Side-chain replacements in a minibinder against ZapA

The starting design was a 63-residue minibinder with three helices, modelled against the cell division protein ZapA from Oceanospirillales.

Target sequence: MSNAPRNISVSLMGKDYVVACPPEAEPELLKAAAYLDQKMLEIKASGRIIGTEKVAVMAALNIAYELHNKQTSEQQTISGRLGELSKLIEATLPSAK

Starting design: SNFPGYSDEDELVVLVIEAIAGGKLTIEVMKKLADKLENDDGDHDKLVKELIEIFKEAKAQSS

In silico complex, binder last:
């Protein structure tokens, strides 16, 4: 490890997370965290309280689909599954006041 | 316990951030994640651990 990671703090839906990050990767990590937060807020806005970790994974799947931006039978299947998973997660997650 | 209050849920969120930043969300990783979410039996702790494993495997792949 010629370039030691540093701890940086990122905020997702109002909670801070500490991520160990090499200095050269910091801009991409901050950009990824900001984009993830935006997607998580969009997913949360359509429903009640959803567990942050599940919202993050759903947001990650949506981001990944956008990045791969090619239609294949597997990508089309994933896109349909993401729609059904969003409904399932919304229905099975506890509603908090 | 290196980080007080650091949970499996927190670890999962960090792994998600790292995967996005590192470009590790391949089609195969996406399929594995979707499979676990679809087949969730309602055991939250189990699901979180399984998702963590998927991201850790993706991080360990060198090619």
């Amino acid at each position: 490890m010629s370039n030691a990671p540093r701890n940086i703090s990122v905020s997702l839906m109002g909670k801070d997370y500490v991520v160990a990050c090499p200095p050269e990767a910091e801009p991409e990590l901050l950009k990824a965290a900001a984009y993830l937060d935006q997607k998580m807020l969009e997913i949360k806005a359509s429903g009640r309280i959803i567990g942050t970790e599940k919202v993050a994974v759903m947001a990650a799947l949506n981001i990944a689909y956008e990045l791969h931006n090619k239609q294949t039978s597997e990508q089309q299947t994933i896109s349909g599954r993401l729609g059904e998973l969003s409904k399932l997660i919304e229905a099975t997650l506890p509603s908090a006041k | 316990s290196n980080f007080p209050g650091y949970s499996d849920e927190d670890e999962l969120v960090v792994l998600v951030i790292e995967a996005i930043a590192g470009g590790k969300l391949t089609i195969e990783v996406m399929k594995k994640l979707a499979d676990k979410l679809e087949n969730d039996d309602g055991d939250h702790d189990k699901l979180v651990k399984e998702l963590i494993e998927i991201f850790k495997e993706a991080k360990a792949q060198s090619s």

Binder helix 1 laid V13, V14, V16, I17 and I20 across a largely hydrophobic surface that included target Y17, V19, L29 and L36, while its D10 paired with target K15. Loop residue L25 and helix 2 followed the target from A60 to L85, and H44 in helix 3 hydrogen-bonded to target E53. All structures and binding changes were computed, and none was checked by experiment. Each mutant was built from and compared with the best design so far, termed the reference.

Replacing V with I at position 14 was predicted to be neutral. Both side chains rested against target Y17 and V19, so the added carbon on helix 1 found no new partner. Binder I27 also lost contact with target E74. V14 was kept.

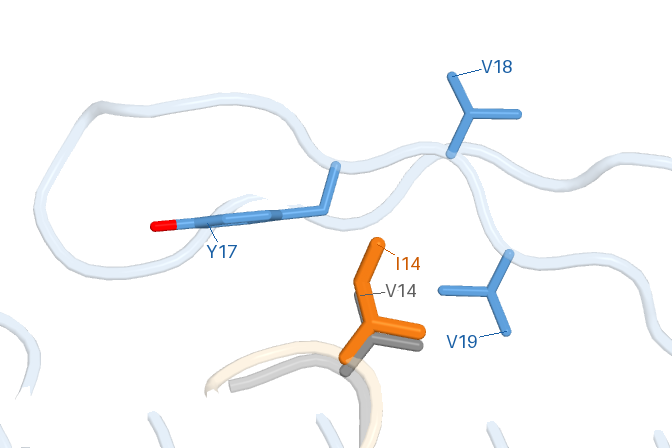
V to I at position 14, with the old side chain gray, the new one orange and target Y17, V18 and V19 blue. In every panel, a dashed line is a polar contact in that particular model; the discussion ignores those that don't recur across predictions.

In helix 2, I to L at position 27 was predicted to be tolerated, without gain. Leucine still touched target H68 but gave up E74 and Q75, suggesting that packing against those polar residues contributed little. The reference was unchanged.

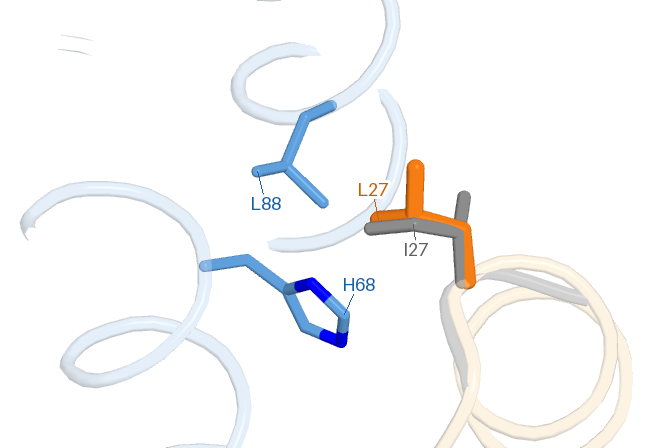
I to L at position 27 near target H68 and L88, with the old binder overlaid on the new pose.

The mutant combining V to T at position 13 and I to H at position 17 was predicted to be severely damaging and was discarded. V13 had contacted target Y17, T52 and E53, and I17 had met target L12 and L29. The mutant could not be placed reliably. Burying polar groups on this face of helix 1 was probably costly, although neither replacement was tested alone.

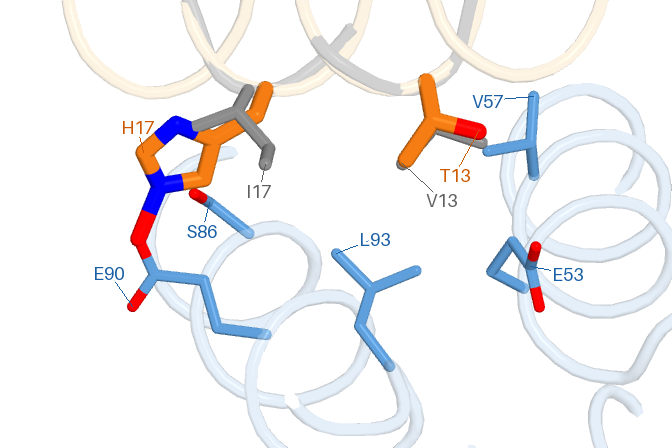
V to T at position 13 and I to H at position 17, overlaid in the new pose, with target E53, V57 and S86.

A strongly deleterious effect was predicted for L to F at position 33, L to R at position 37 and E to Q at position 38. In the reference, L33 touched target L61, L37 touched target L85, and E38 formed a salt bridge with target R81. No dependable binding mode emerged. Extra bulk, a charge at a hydrophobic contact or the lost ion pair could each have unsettled helix 2, and none of the replacements was kept.

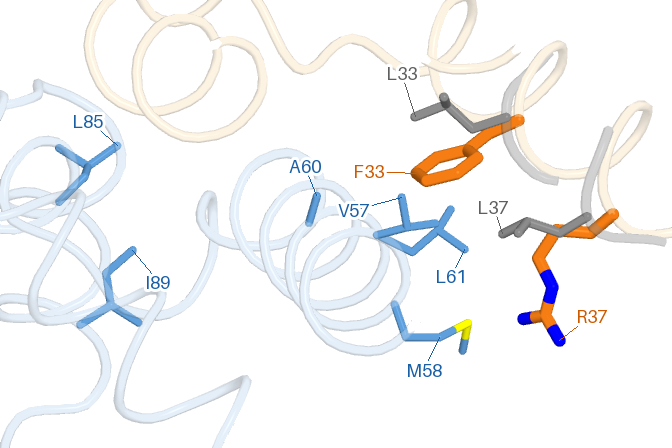
L to F at position 33 and L to R at position 37, with target V57, L61 and L85.

Together, I to Y at position 17, K to W at position 31 and H to N at position 44 were predicted to be highly damaging. The original residues supplied, respectively, packing against target L12 and L29, a salt bridge to target E74 and a hydrogen bond to target E53. Tyrosine may have been too large or polar among the leucines, but the mutant's placement was too uncertain to assign a cause. The reference stood.

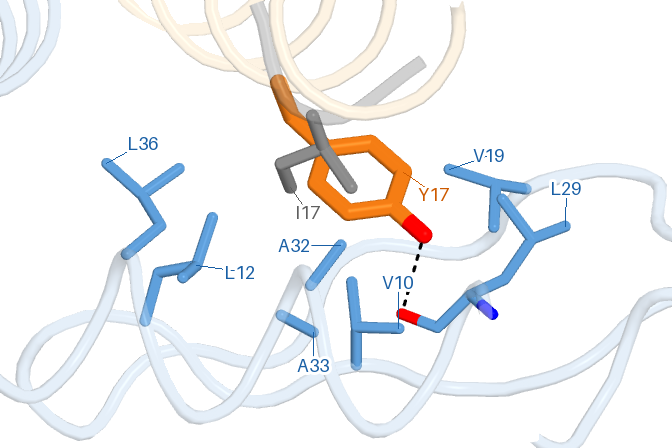
I to Y at position 17 among target L12, V19, L29 and L36.

Changing I to Y at position 27 was predicted to be neutral and was not adopted. The ring contacted target H68 but not E74 or Q75, and binder K31 lost its salt bridge to target E74. The site thus appeared to accommodate an aromatic residue without profiting from it.

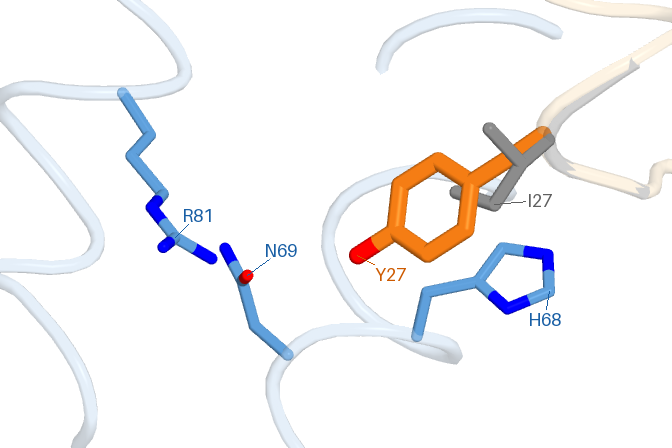
I to Y at position 27, overlaid in the new pose, with target H68, N69 and R81.

In helix 1, L to I at position 12 was predicted to be tolerated but offered no advantage. Isoleucine, which branches closer to the backbone, retained target E53 and no longer reached V57. Contacts from binder V13 to target E53 and binder I20 to target A60 also lapsed, at no evident cost. Leucine was retained.

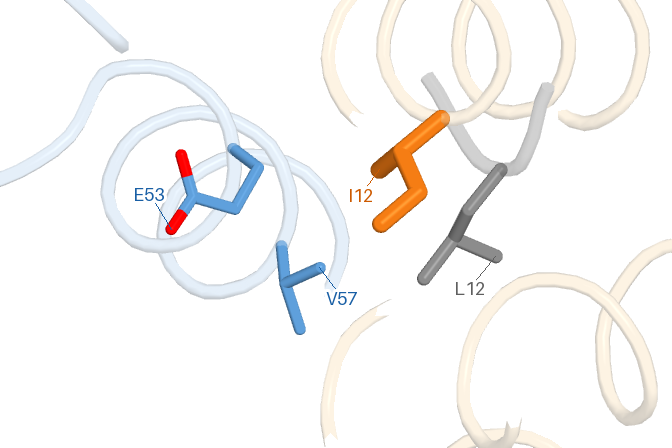
L to I at position 12 beside target E53 and V57.

The pairing of L to M at position 25 with I to K at position 27 was predicted to be neutral. Methionine preserved the loop's packing against target A60 and A64 and its backbone hydrogen bond to H68, and added target L61. Lysine stayed against target H68 and formed a salt bridge with E74 as binder K31 lost its own, so one ion pair may simply have substituted for another. Neither replacement was carried forward.

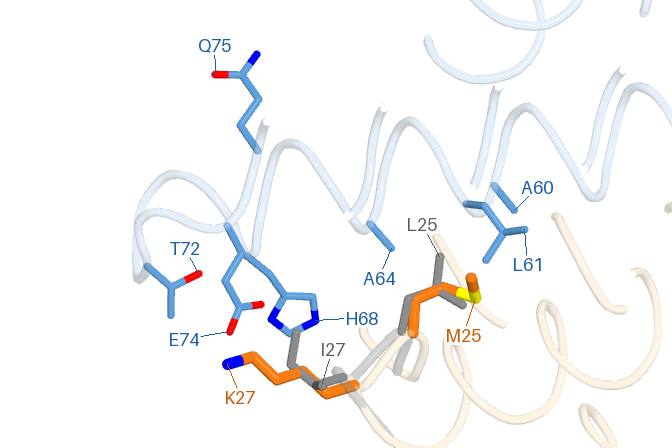
L to M at position 25 and I to K at position 27, with target L61, A64, H68 and E74.

Introducing I to P at position 27 with M to K at position 30 was predicted to be strongly deleterious. I27 had lain against target H68, E74 and Q75, and M30 against target L61, A64, Y65 and I78. The mutant had no trustworthy docked arrangement and was dropped. Proline may have constrained the start of helix 2, or lysine's positive charge may have suited the methionine site poorly.

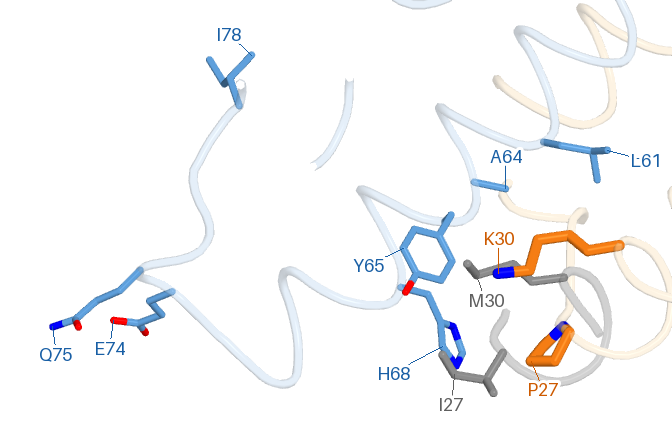
I to P at position 27 and M to K at position 30, with target L61, A64, Y65 and H68.

On its own, D to F at position 10 was predicted to be severely damaging. Aspartate had paired with target K15 and touched target Y17, whereas the phenylalanine mutant could not be positioned with confidence. Because phenylalanine cannot form that salt bridge, the result suggested that the charge helped anchor helix 1 to the target strand. D10 remained.

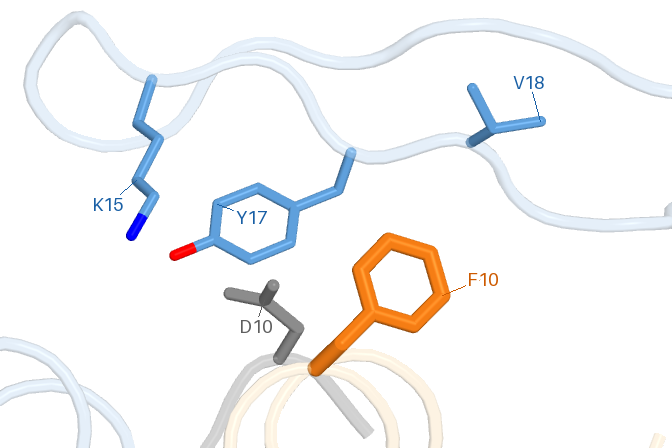
D to F at position 10 with target K15, Y17 and V18.

The combination of V to A at position 14 and M to L at position 30 was predicted to be deleterious. Alanine only grazed target V18 and V19, where valine had packed against Y17 and V19. Leucine kept target A64 but lost L61, Y65 and I78. New contacts elsewhere, including binder I17 with target V10, apparently did not offset the thinner packing, and the mutant was set aside.

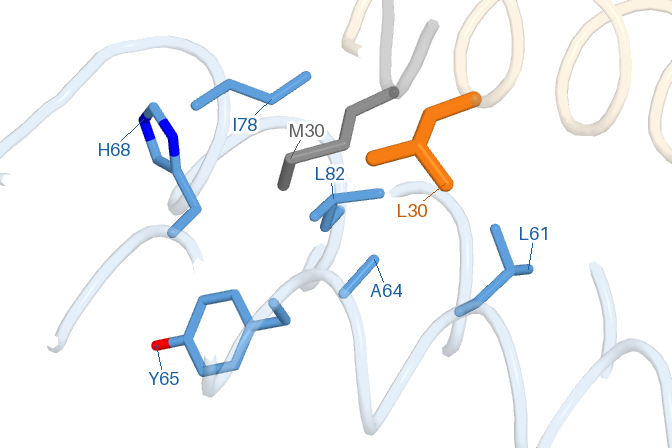
M to L at position 30 with target L61, A64, Y65 and I78.

Replacing M with E at position 30 was predicted to be advantageous, and this mutant became the reference. Glutamate also kept target A64 while losing L61, Y65 and I78, but it added a hydrogen bond to target H68. That bond, which a leucine side chain cannot form, plausibly accounted for the gain. Elsewhere, binder L25 gained target I63, while binder I20 lost target A60, and binder I27 and K31 lost target E74.

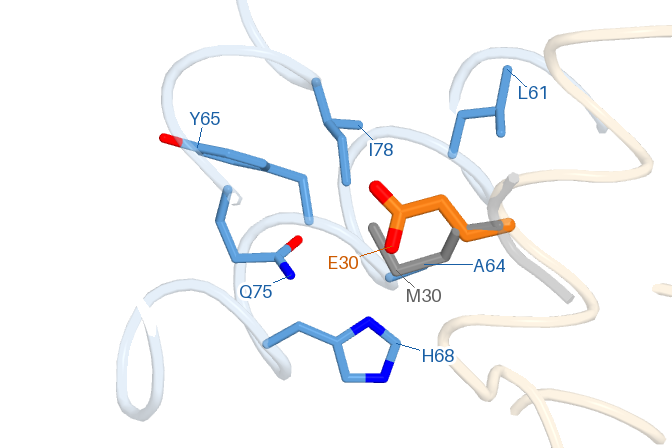
M to E at position 30 with target L61, A64, Y65 and H68.

A mutant carrying L to K at position 12, V to N at position 13 and H to K at position 44 was predicted to be highly deleterious and was rejected. All the original residues had contacted target E53, with binder L12 also reaching target V57 and V13 reaching target Y17 and T52. No reliable complex was obtained. Any attraction between the lysines and target E53 may have been outweighed by lost nonpolar packing.

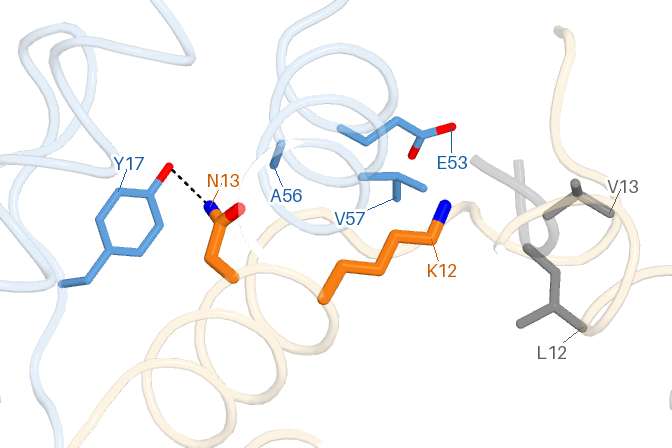
L to K at position 12 and V to N at position 13, overlaid in the new pose, with target Y17, E53 and V57.

Jointly, I to L at position 17, I to V at position 20 and L to V at position 37 were predicted to be beneficial, and all were carried forward. In the reference, I17 touched target L12, L29 and A33. Leucine lost the first of these and added target A32 and L36. The smaller V20 kept target A32 but released L36 and I63, while V37 left target L85 and only brushed V57 and L61. Binder V16 gained target A56. Helix 1 may have seated better, although no replacement could be credited individually.

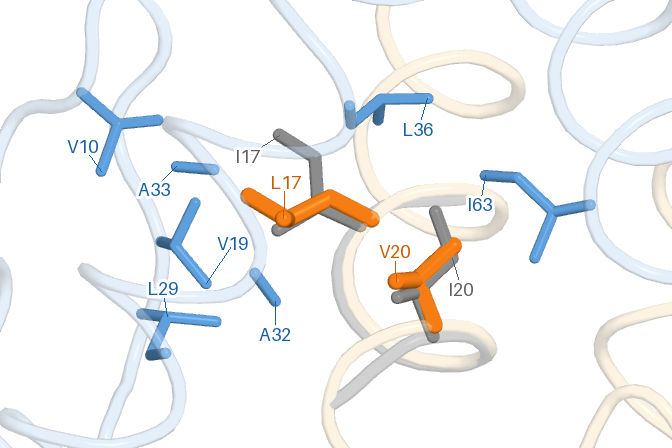
I to L at position 17 and I to V at position 20, with target L29, A32, A33 and L36.

In helix 3, L to F at position 47 with L to M at position 51 was predicted to be advantageous. L47 had made no persistent target contact, whereas phenylalanine reached target K54, whose long aliphatic stem can support a ring. Methionine maintained leucine's contact with target V57. The added packing offered a possible explanation, but the replacements were not separated. Both entered the reference.

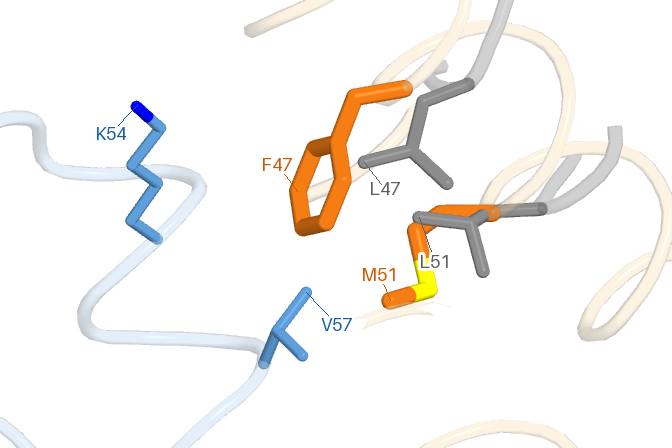
L to F at position 47 and L to M at position 51, with target K54 and V57.

A neutral effect was predicted for V to I at position 16. Isoleucine kept target L36 and A56 and extended to V57, while binder L12 lost target E53. There appeared to be room for the larger side chain but no net benefit, so V16 stayed.

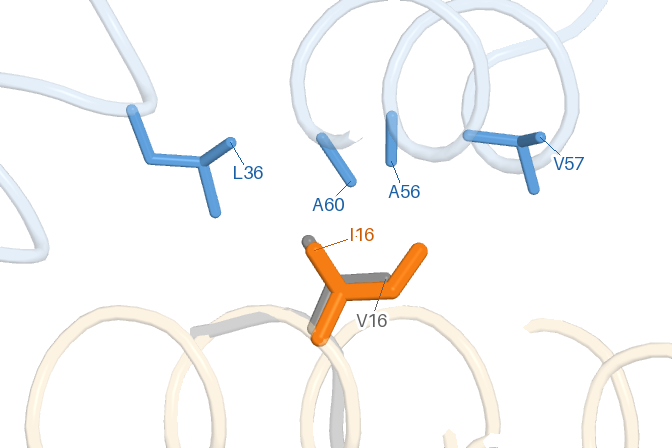
V to I at position 16 among target L36, A56, V57 and A60.

Lengthening D to E at position 10 was predicted to be tolerated, leaving the reference unchanged. Glutamate preserved the salt bridge to target K15 and the contact with Y17, and also packed against K15. Binder Y6 gained a hydrogen bond to the backbone of target V18. Taken with the phenylalanine result, this suggested that charge mattered more here than exact length.

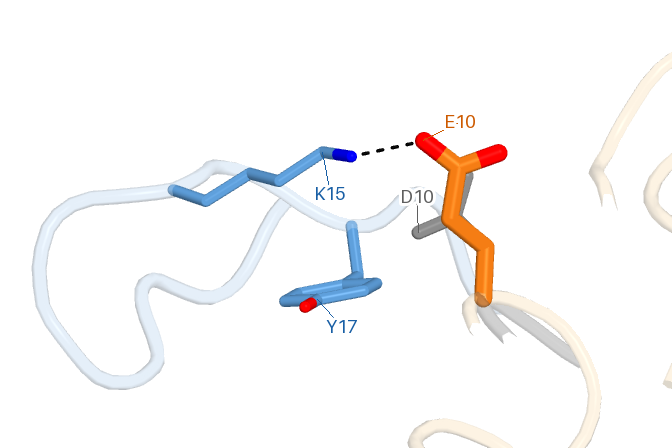
D to E at position 10 beside target K15 and Y17.

Combining V to M at position 13, L to F at position 25 and F to A at position 55 was predicted to be damaging. Methionine kept valine's partners and added target L12, M40 and A56. F25 retained the backbone bond to target H68 but exchanged A60 and I63 for A64, and truncating binder F55 removed its contact with target A60. Binder D10 and L12 also lost packing against target Y17 and V57, respectively. These losses may have outweighed the gains, and the mutant was not kept.

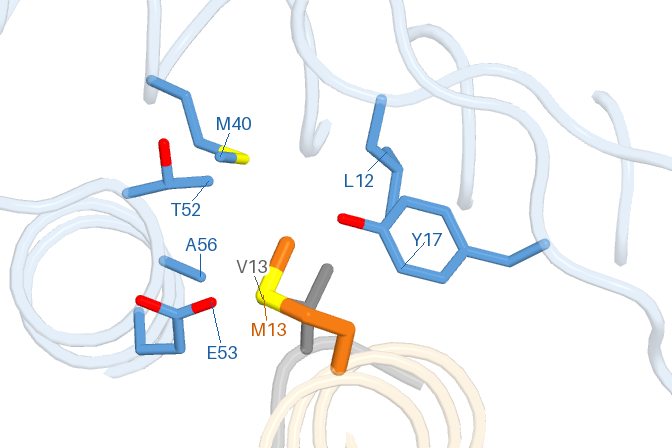
V to M at position 13 with target L12, Y17, M40, T52, E53 and A56.

The best design therefore carried L17, V20, E30, V37, F47 and M51. It was predicted to bind far better than the starting design, with a confidently modelled interface.

Final design: SNFPGYSDEDELVVLVLEAVAGGKLTIEVEKKLADKVENDDGDHDKFVKEMIEIFKEAKAQSS

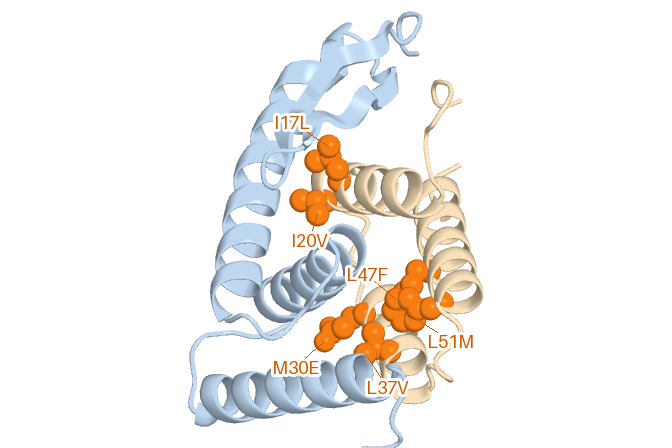
The final complex, with the target pale blue, the binder pale orange and side chains that differ from the start as orange spheres.

Overall, the predictions favored an aliphatic face on binder helix 1, with L12, V13, V14, V16, L17 and V20 covering target Y17, V19, L29, A32, L36 and V57, and an acidic residue at position 10 facing target K15. Around target H68, they favored a hydrophobic loop residue at position 25 with its backbone hydrogen bond intact, and glutamate at position 30, while position 27 accepted varied side chains. Binder L33, F47, M51 and F55 completed the preferred interface through nonpolar packing against target L61, K54, V57 and A60, respectively.

The predictions disfavored phenylalanine in place of the acid at position 10. On the less direct evidence of combined replacements, they also argued against polar or charged residues at positions 12 and 13, histidine or tyrosine at 17, proline at 27 with lysine at 30, and truncation to alanine at 14 or 55.